Engineer: The target is a DUF493 domain-containing protein from Ignavibacteriota, possibly just one domain of it: MIIGEGNKKPNIEYPCKWTFKVIGNDLEKMIAAMEEVSTGFDYEITSSNISKKGNYFSMNLIVLLNSDTERISIYNLLSERPCIKYIL

The starting antibody Fv is: VH: EVQLVQSGAEVKKPGSSVKVSCKASGGTYSIYYISWVRQAPGQGLEWMGGYWNFGGVINYAQKFQGRVTITADESTSTAYMELSSLRSEDTAVYYCARRDLLSYGGRNRDNRRMEYWGQGTLVTVSS VL: DIQMTQSPSSLSASVGDRVTITCRASQSVDYFLNWYQQKPGKAPKLLIYDASNLQSGVPSRFSGSGSGTDFTLTISSLQPEDFATYYCQQFDDSPRTFGQGTKLEIK

Co-folded model of the target and the binder:
Amino acid sequence: MIIGEGNKKPNIEYPCKWTFKVIGNDLEKMIAAMEEVSTGFDYEITSSNISKKGNYFSMNLIVLLNSDTERISIYNLLSERPCIKYIL
Amino acid sequence: EVQLVQSGAEVKKPGSSVKVSCKASGGTYSIYYISWVRQAPGQGLEWMGGYWNFGGVINYAQKFQGRVTITADESTSTAYMELSSLRSEDTAVYYCARRDLLSYGGRNRDNRRMEYWGQGTLVTVSS
Amino acid sequence: DIQMTQSPSSLSASVGDRVTITCRASQSVDYFLNWYQQKPGKAPKLLIYDASNLQSGVPSRFSGSGSGTDFTLTISSLQPEDFATYYCQQFDDSPRTFGQGTKLEIK
């Protein structure tokens, strides 16, 4: 999970609220997936954008995380969903 | 709490059109989906199409493609479904249903998925 | 279109009984399935969303299970107000489709 090519990020201090930018092609399925993956966490889902062509939806999943393990687990579970195309 | 109030019953002749309104009152913003579902007398439920308030995306059941038009007016919080070229088989109760996909407050599962239904609009198609 | 087949089409049961209604999809719908209750002359009411999640305000005697093609709605202890028709609905693929319904009658 490397963010910022050429600008190495500092270590993440936990607990923290982390934002996953989730991009996919089916809003209801994406929201269902985000809710399922976030079961047991303090989380919030908010809208973001539609792609330039309207083919993709962008949503924010904001989760209170206690560790890198939790962050990576959520990322991996989200990426397994066919309706989710990208996670930023 | 969101309440959905639909326009009143209508009697229509074959070949004409009907436009059913669905006005939302109360509640706060979320991403939501409006479904249009009909039910012929004594029959089950049939999905006709829907509208996402996020980006104004509209989906139609292929069965109704070309005859159904779904629109929305955000300034009045009203969605519309228009069905053209009416036939006697289109006699049904027409429902709007709103699914709020982001919870108000967004903090737990119990508040994330609210669903509201209008009271239904009887459309009768007869000569 | 994904066909949703409910079983049984109707049943009679007594107050206090455990009732099970099944829904089978013609192809996998993953967990993208809802259960609805409809009483005569009323709009449908969402009971269970995403196969197994109890909708807010719905009594805990209702539960849902299953994934893929086979789904079950269970009422653990039937109450007089549970007399209704029950529908499953998939939202995995367009058009969204409902099962034909299961009419539950109280003996």
């Amino acid at each position: 999970m490397i963010i910022g090519e050429g600008n190495k990020k500092p270590n993440i201090e936990y607990p923290c609220k982390w934002t996953f930018k989730v991009i996919g092609n089916d809003l209801e399925k994406m929201i269902a997936a985000m809710e399922e993956v976030s079961t047991g966490f303090d989380y919030e889902i908010t809208s973001s954008n539609i792609s330039k062509k309207g083919n993709y939806f962008s949503m924010n999943l904001i989760v209170l995380l206690n560790s890198d393990t939790e962050r990576i687990s959520i990322y991996n579970l989200l990426s397994e969903r066919p309706c989710i195309k990208y996670i930023l | 709490e969101v309440q959905l109030v639909q326009s009143g019953a209508e009697v229509k002749k074959p070949g004409s059109s009907v436009k059913v309104s669905c006005k939302a009152s109360g509640g706060t913003y979320s991403i939501y989906y409006i479904s249009w579902v009909r039910q012929a007398p004594g029959q089950g439920l049939e999905w006709m199409g829907g509208y996402w308030n996020f980006g104004g995306v509209i989906n139609y059941a292929q069965k109704f493609q070309g005859r159904v038009t779904i629109t929305a007016d955000e300034s009045t919080s009203t969605a519309y479904m228009e069905l053209s070229s009416l036939r006697s088989e289109d006699t049904a109760v027409y429902y709007c249903a709103r699914r709020d996909l982001l919870s108000y407050g967004g903090r737990n599962r119990d508040n994330r998925r609210m669903e509201y239904w209008g009271q239904g609009t009887l459309v009768t198609v007869s000569s | 279109d994904i066909q949703m087949t409910q079983s049984p089409s109707s049943l009679s049961a007594s107050v206090g009984d455990r009732v099970t209604i099944t829904c089978r999809a013609s192809q996998s719908v993953d967990y993208f399935l809802n259960w609805y209750q409809q009483k005569p002359g009323k709009a449908p009411k969402l009971l269970i969303y995403d196969a197994s999640n109890l909708q807010s305000g719905v009594p805990s005697r209702f539960s849902g299970s299953g994934s893929g093609t086979d789904f079950t709605l269970t009422i653990s202890s039937l109450q007089p107000e549970d007399f209704a028709t029950y529908y499953c609905q998939q939202f995995d693929d367009s058009p969204r489709t409902f099962g034909q319904g299961t009419k539950l009658e109280i003996k």

How does it sit?

Analyst: The structures and all effects on binding are computed, so they are presumably sensible estimates, but none is a measurement. H: and L: mark the antibody's heavy and light chains, target residues have no prefix, and numbering is sequential along each chain.

CDR-H2 covers the target's Leu27 and Phe57, while CDR-H3 reaches Ile31, Ile45 and Glu35. The light chain lies along the helical stretch from Glu28 to Glu36, with L:Arg96 pairing with Glu28 and L:Asp92 with Lys29.

Engineer: What does tyrosine in place of H:Phe54 do?

Analyst: This CDR-H2 phenylalanine rests against Leu27, Ser47, Asn49, Ile50 and Phe57. Predicted binding is unchanged. Tyrosine trades Asn49 and Ile50 for Met59 and hydrogen-bonds to the backbone of Ser48 and Ser58, while H:Val57 reaches Lys52. Gains and losses may cancel, and the parent sequence stays.

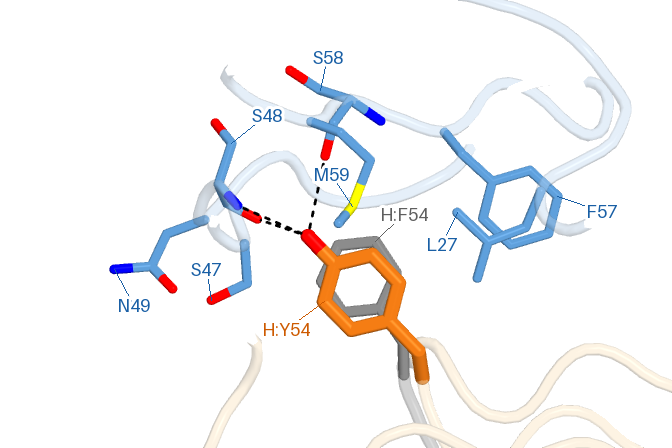
Tyrosine in place of H:Phe54 near Leu27, Ser48, Phe57 and Ser58, with the old side chain gray, the new one orange and target residues blue. Dashes in these pictures mark polar contacts in a single prediction; a bond that most other predictions lack is treated as absent in the text.

Engineer: And lysine in place of H:Gly105, in CDR-H3?

Analyst: The glycine has no lasting contact with the target. The mutation is predicted to be harmless. Lysine lies against Asp42, and the backbone of H:Gly106 hydrogen-bonds to that residue, but these apparently add little. It is not kept.

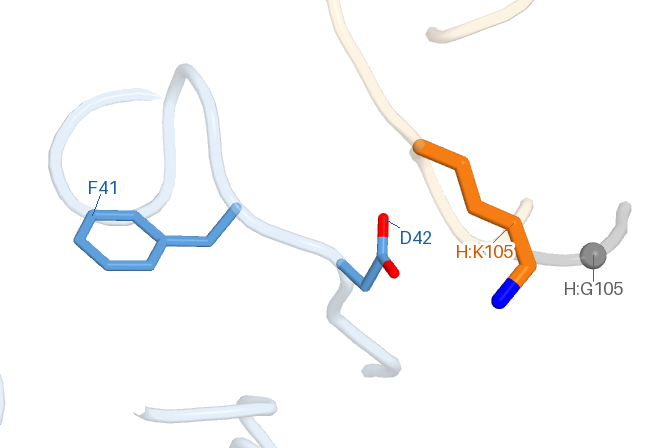
Lysine in place of H:Gly105 near Phe41 and Asp42, with the old binder laid onto the new pose.

Engineer: What about methionine in place of H:Phe54?

Analyst: That removes the ring lying across Leu27, Phe57 and the Ser47 loop. Computed binding holds level. Methionine retains only the Ser47 contact, so the contacts don't explain this tolerance. Phenylalanine stays.

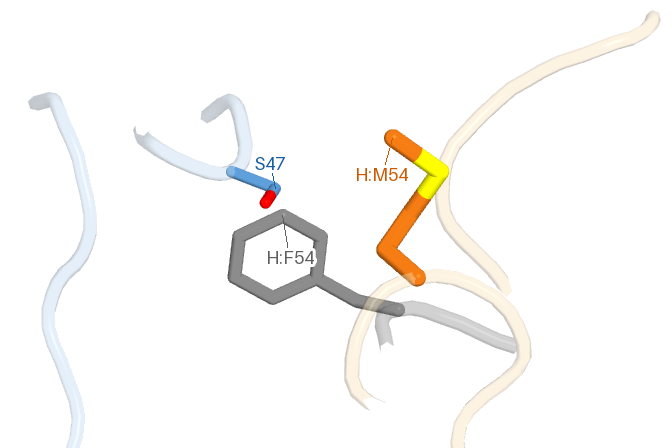
Methionine in place of H:Phe54 beside Ser47, with the old binder superposed on the new pose.

Engineer: What happens with arginine in place of L:Asp50?

Analyst: This CDR-L2 aspartate sits close to Glu35, another negative charge. Predicted binding is improved. The pose shifts, and arginine lies against Ala32 and forms a salt bridge with Glu36. Removing an acid from beside an acidic helix is a likely reason. This mutant becomes the parent sequence.

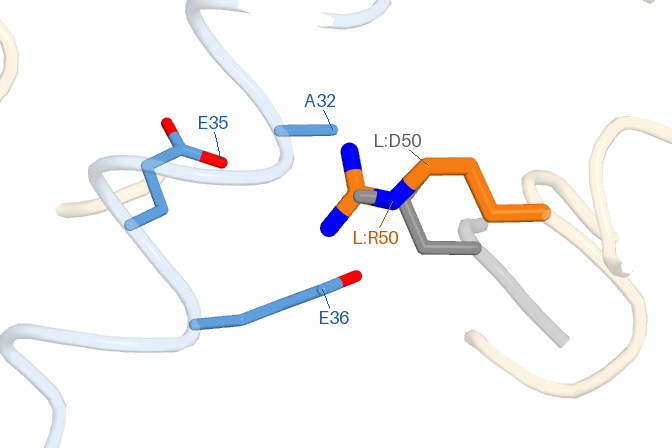
Arginine in place of L:Asp50, with Ala32, Glu35 and Glu36.

Engineer: Suppose CDR-H3 takes asparagine in place of H:Arg99, histidine in place of H:Asn111 and tryptophan in place of H:Arg113.

Analyst: In the parent sequence, H:Arg99 pairs with Glu28, H:Arg113 pairs with Glu35, and H:Asn111 grazes Glu35. The combination is disfavored by the calculation. Tryptophan leans on Glu28, the other new residues find no stable partner, and L:Arg50 loses its bridge to Glu36. Lost charge pairing plausibly matters, though no mutation can be singled out. All are dropped.

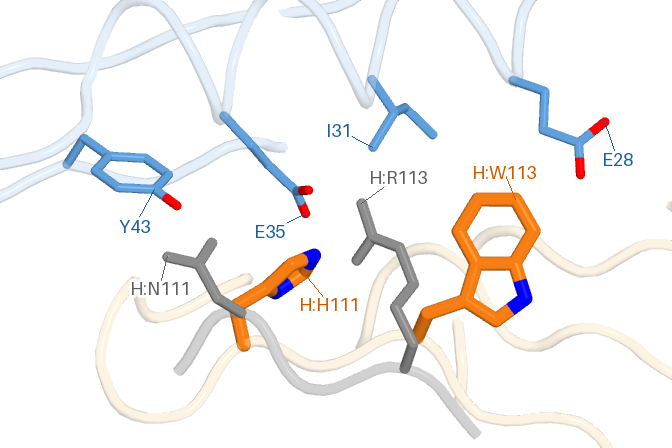
Tryptophan in place of H:Arg113 and histidine in place of H:Asn111, with Glu28, Ile31, Glu35 and Tyr43.

Engineer: How about leucine in place of H:Arg109?

Analyst: This CDR-H3 arginine only brushes Asp42 and Tyr43. Computed binding goes down, even though leucine settles against Glu35 and Tyr43, and H:Arg107 gains a salt bridge with Asp42. Perhaps this acidic surface prefers a positive charge nearby to a hydrophobic group against a carboxylate. Arginine stays.

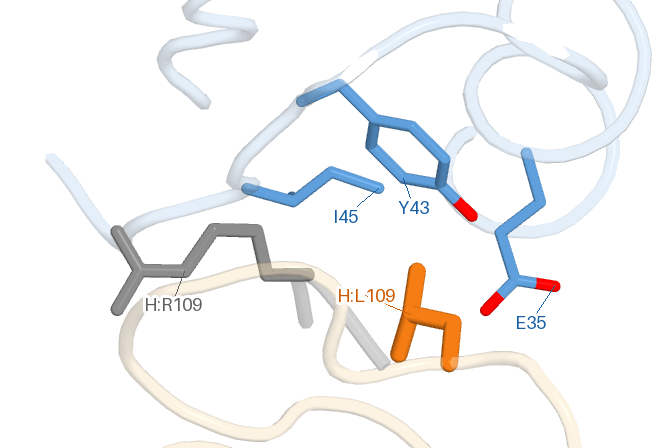
Leucine in place of H:Arg109 near Glu35, Tyr43 and Ile45, with the old binder laid onto the new pose.

Engineer: What of aspartate in place of H:Gly106, glycine in place of H:Asn108 and aspartate in place of L:Arg50?

Analyst: H:Gly106 lightly touches Ile45 and Thr46, H:Asn108 skims Glu35 and Tyr43, and L:Arg50 contacts Ala32 and bridges to Glu36. Together the mutations are predicted to diminish binding. H:Asp106 lands near the like-charged Asp42, H:Gly108 holds no contact, and L:Asp50 only grazes Ala32. Reversing the earlier gain at L:50 probably contributes, but the effects aren't separated. None is kept.

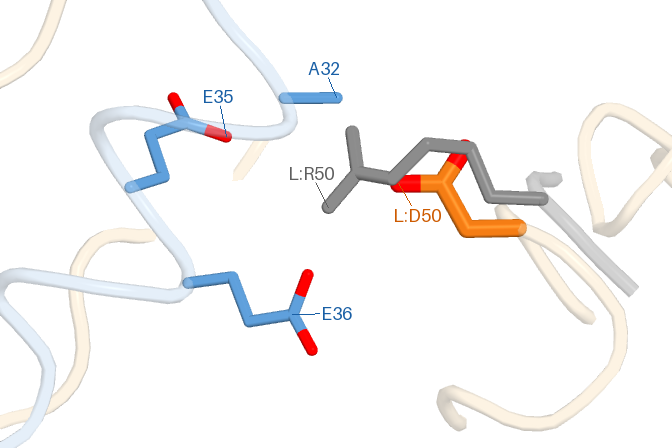
Aspartate in place of L:Arg50, with Ala32, Glu35 and Glu36.

Engineer: And glutamine in place of H:Gly106?

Analyst: The glycine makes just that faint contact with Ile45 and Thr46. The calculation shows no preference. Glutamine brushes Glu44, and H:Asn108 gains hydrogen bonds to the backbone of Phe41 and Tyr43, but H:Arg107 comes near the positive Lys17. These may offset each other, and glycine stays.

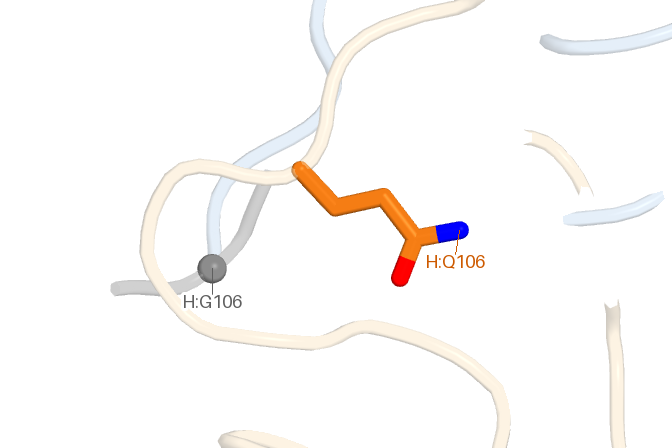
Glutamine in place of H:Gly106, with the old binder laid onto the new pose and no target residue near enough to draw.

Engineer: Consider isoleucine in place of H:Leu102, histidine in place of H:Arg107 and glutamine in place of L:Phe32.

Analyst: H:Leu102 nestles against Ile31 and Ile45, H:Arg107 lies along Glu44 in a salt bridge, and L:Phe32 in CDR-L1 rests on Lys29. Predicted binding is reduced. The mutant has no reliable modelled placement, so its contacts can't be read. Disturbing several parts of the interface at once may be too much, and the set is discarded.

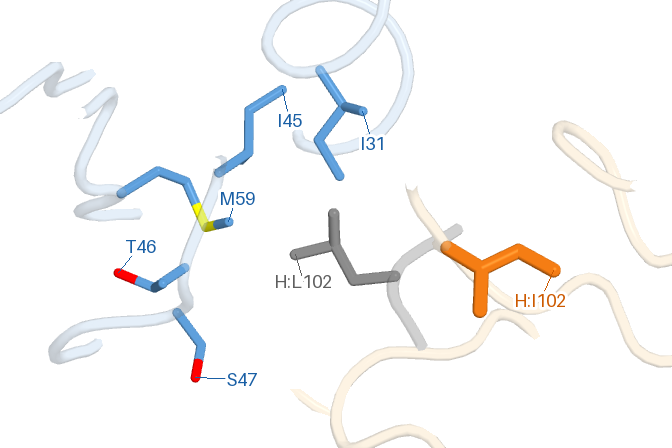
Isoleucine in place of H:Leu102 near Ile31, Ile45 and Met59, with the mutant laid onto the parent sequence's pose.

Engineer: What does tyrosine in place of H:Phe54 do in the current parent sequence?

Analyst: The phenylalanine still touches Leu27, Ser47, Asn49, Ile50 and Phe57. This time the mutation is predicted to boost binding. Tyrosine sits against Leu27, Ser47, Ser51 and Met59, again hydrogen-bonding to the backbone of Ser48 and Ser58, and H:Val57 reaches Lys52. The shifted pose that comes with L:Arg50 may seat the ring and its hydroxyl better, so a neutral mutation can be worth revisiting. It is carried forward.

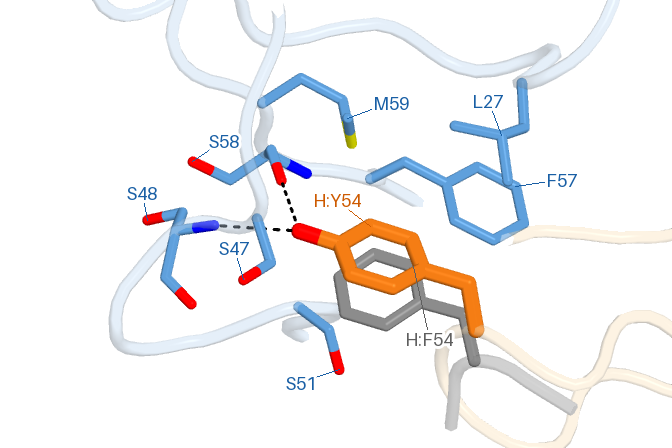
Tyrosine in place of H:Phe54, with Leu27, Ser47, Ser48, Ser51, Ser58 and Met59.

Engineer: What about lysine in place of H:Gly105, proline in place of H:Asn111 and tyrosine in place of L:Phe32?

Analyst: H:Gly105 now skims Glu44 and Thr46, H:Asn111 grazes Glu35, and L:Phe32 rests on Lys29. This set is predicted to be harmful. Lysine hardly reaches Glu44, proline has no lasting contact, and tyrosine keeps Lys29. H:Arg107 lets go of Glu44, which hints at a rearranged CDR-H3, but the cause is unresolved. The parent sequence stands.

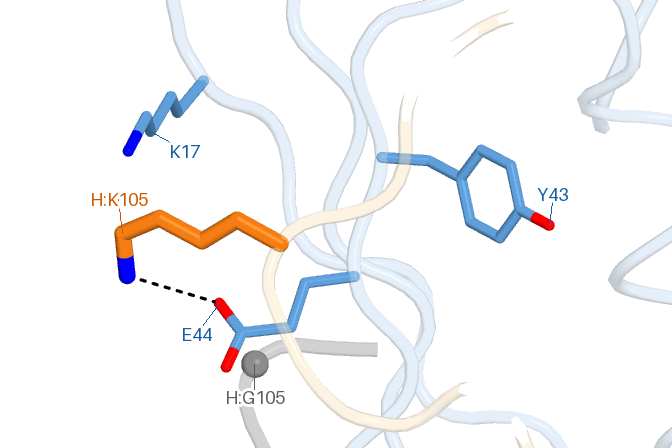
Lysine in place of H:Gly105 near Lys17, Tyr43 and Glu44, with the old binder superposed on the new pose.

Engineer: And alanine in place of H:Leu102?

Analyst: The leucine reaches from CDR-H3 to Ile31 and Ile45. Down goes computed binding. Alanine scarcely touches Ile45, the pose shifts, and the contacts of H:Tyr54 with Ser51, H:Val57 with Lys52 and H:Arg107 with Glu44 loosen. Leucine's hydrophobic bulk probably steadies the wider interface, so it stays.

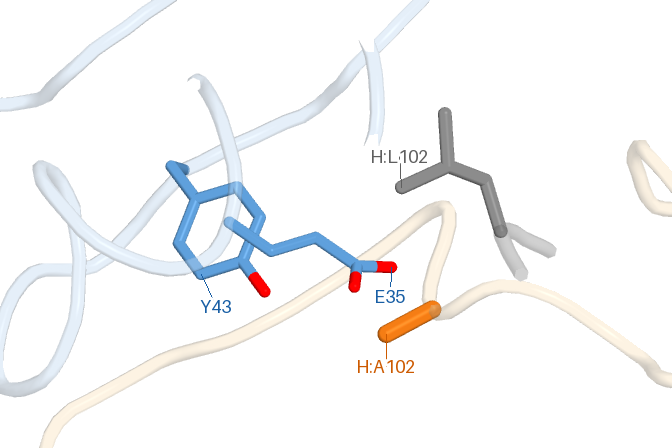
Alanine in place of H:Leu102, with Glu35 and Tyr43 and the old binder laid onto the new pose.

Engineer: What happens with leucine in place of L:Arg50?

Analyst: The arginine lies against Ala32 and pairs with Glu36. Predicted binding is unchanged. Leucine keeps the Ala32 contact without the salt bridge, and H:Arg107 loses its bridge to Glu44. This suggests that arginine's earlier benefit comes mainly from removing the aspartate and covering Ala32. The parent sequence keeps arginine.

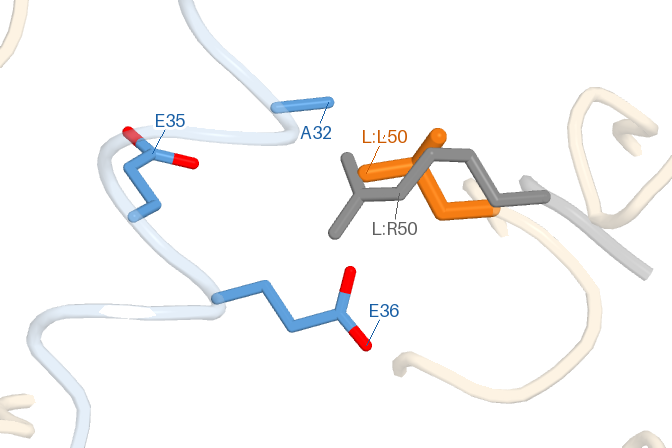
Leucine in place of L:Arg50, with Ala32, Glu35 and Glu36.

Engineer: How does methionine in place of H:Arg107 fare?

Analyst: This arginine runs alongside Glu44 and forms a salt bridge with it. The calculation disfavors the mutation. Methionine only brushes Tyr43. Since the previous mutant loses that bridge at no apparent cost, what matters may be positive charge near this acidic region generally. Arginine is retained.

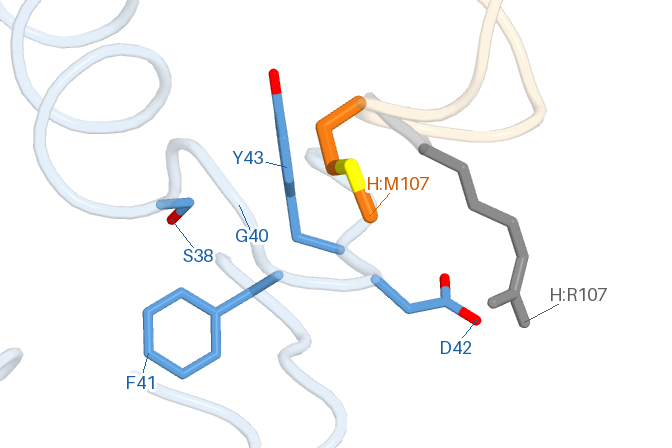
Methionine in place of H:Arg107 near Phe41, Asp42 and Tyr43, with the old binder laid onto the new pose.

Engineer: Suppose we have leucine in place of H:Trp52, lysine in place of H:Gly105 and proline in place of H:Asn111.

Analyst: H:Trp52 in CDR-H2 covers Leu27 and Glu28, while the other two lightly touch Glu44 and Thr46, and Glu35, respectively. The combination is predicted to be helpful. Leucine fits against Leu27 and Phe57, whereas lysine and proline make no lasting contact. H:Arg107 leaves Glu44, but H:Tyr104 hydrogen-bonds to the Ile45 backbone, and H:Arg109 bridges to Glu35 and hydrogen-bonds to Tyr43.

A snugger hydrophobic fit and a reshaped CDR-H3 could both contribute. The same lysine and proline are disfavored alongside L:Tyr32, and leucine is not examined alone, so the credit can't be divided. All three enter the parent sequence.

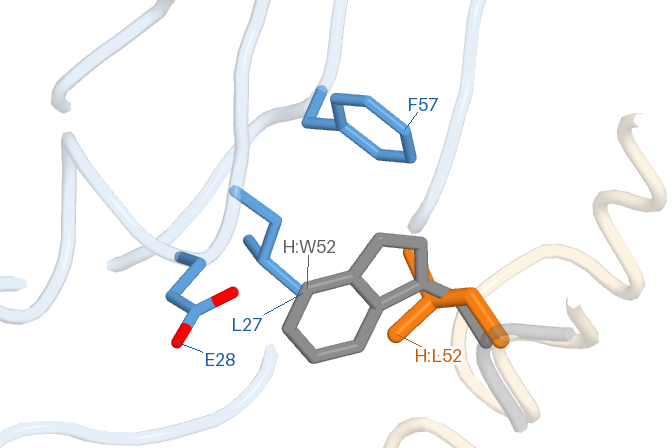
Leucine in place of H:Trp52, with Leu27, Glu28 and Phe57.

Engineer: What about glutamine in place of L:Tyr31?

Analyst: This CDR-L1 tyrosine leans on Glu36 and hydrogen-bonds to it and to Arg81. The mutation is predicted to be harmless. Glutamine only grazes Glu36, and H:Arg109 no longer lies against Tyr43. The tyrosine's hydrogen bonds may be worth little more than those water would supply, but it stays.

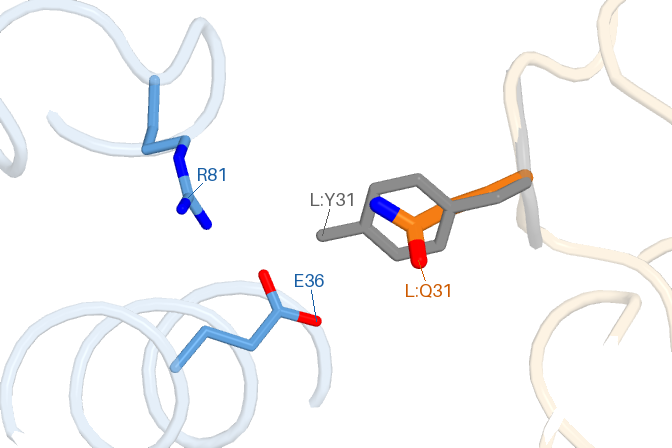
Glutamine in place of L:Tyr31, with Glu36 and Arg81.

Engineer: And glycine in place of H:Leu52?

Analyst: The leucine sits against Leu27 and Phe57. Predicted binding is reduced. Glycine holds no contact and the pose shifts, with H:Tyr54 moving onto Phe57 and losing Ser47, Ser51 and its hydrogen bond to Ser48. Renewed contacts of H:Leu102 with Ile31 and H:Arg107 with Glu44 don't compensate. Leucine probably both fills the patch and positions the tyrosine, and it is retained.

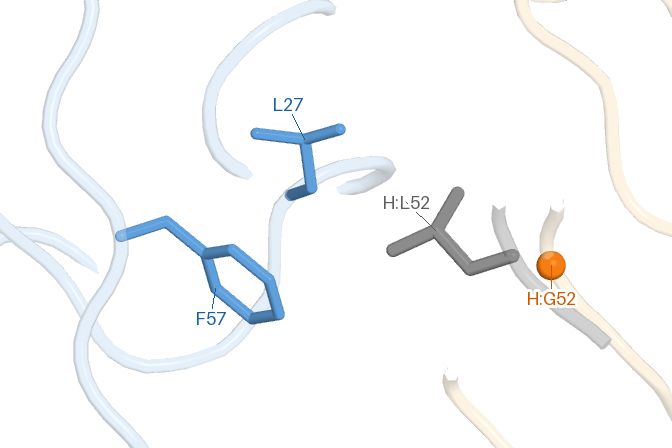
Glycine in place of H:Leu52, with Leu27 and Phe57.

Engineer: Which design comes out best overall?

Analyst: The one carrying H:Leu52, H:Tyr54, H:Lys105, H:Pro111 and L:Arg50. Its predicted binding is greatly improved over the start, with moderate confidence in the modelled interface. Its sequence is: VH: EVQLVQSGAEVKKPGSSVKVSCKASGGTYSIYYISWVRQAPGQGLEWMGGYLNYGGVINYAQKFQGRVTITADESTSTAYMELSSLRSEDTAVYYCARRDLLSYKGRNRDPRRMEYWGQGTLVTVSS VL: DIQMTQSPSSLSASVGDRVTITCRASQSVDYFLNWYQQKPGKAPKLLIYRASNLQSGVPSRFSGSGSGTDFTLTISSLQPEDFATYYCQQFDDSPRTFGQGTKLEIK

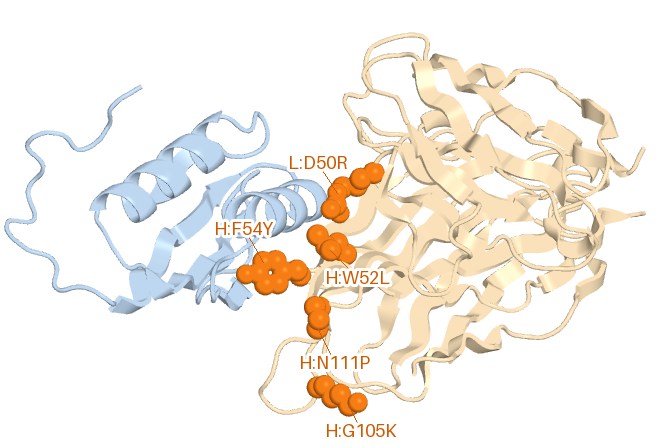
The whole final complex, with the target pale blue, the binder pale orange and side chains that differ from the start as orange spheres.

Engineer: So what does this target want from a binder?

Analyst: The predictions favor hydrophobic side chains on its nonpolar patches: leucine at H:52 against Leu27 and Phe57, and leucine at H:102 against Ile45, beside H:Leu101 on Ile31. Shrinking H:52 to glycine or H:102 to alanine is disfavored. At H:54 they favor a tyrosine reaching the backbone of Ser48 and Ser58, though its advantage appears only once L:Arg50 is present.

Around the acidic residues, they favor keeping arginine at H:107 and H:109 over hydrophobic replacements. H:Arg113 with Glu35, L:Arg96 with Glu28 and L:Asp92 with Lys29 also pair in the model, although their individual worth is untested. L:50 accepts arginine or leucine against Ala32, and L:31 tolerates glutamine. Avoid an acid at L:50, facing Glu35 and Glu36, and be wary of taking positive charge out of CDR-H3.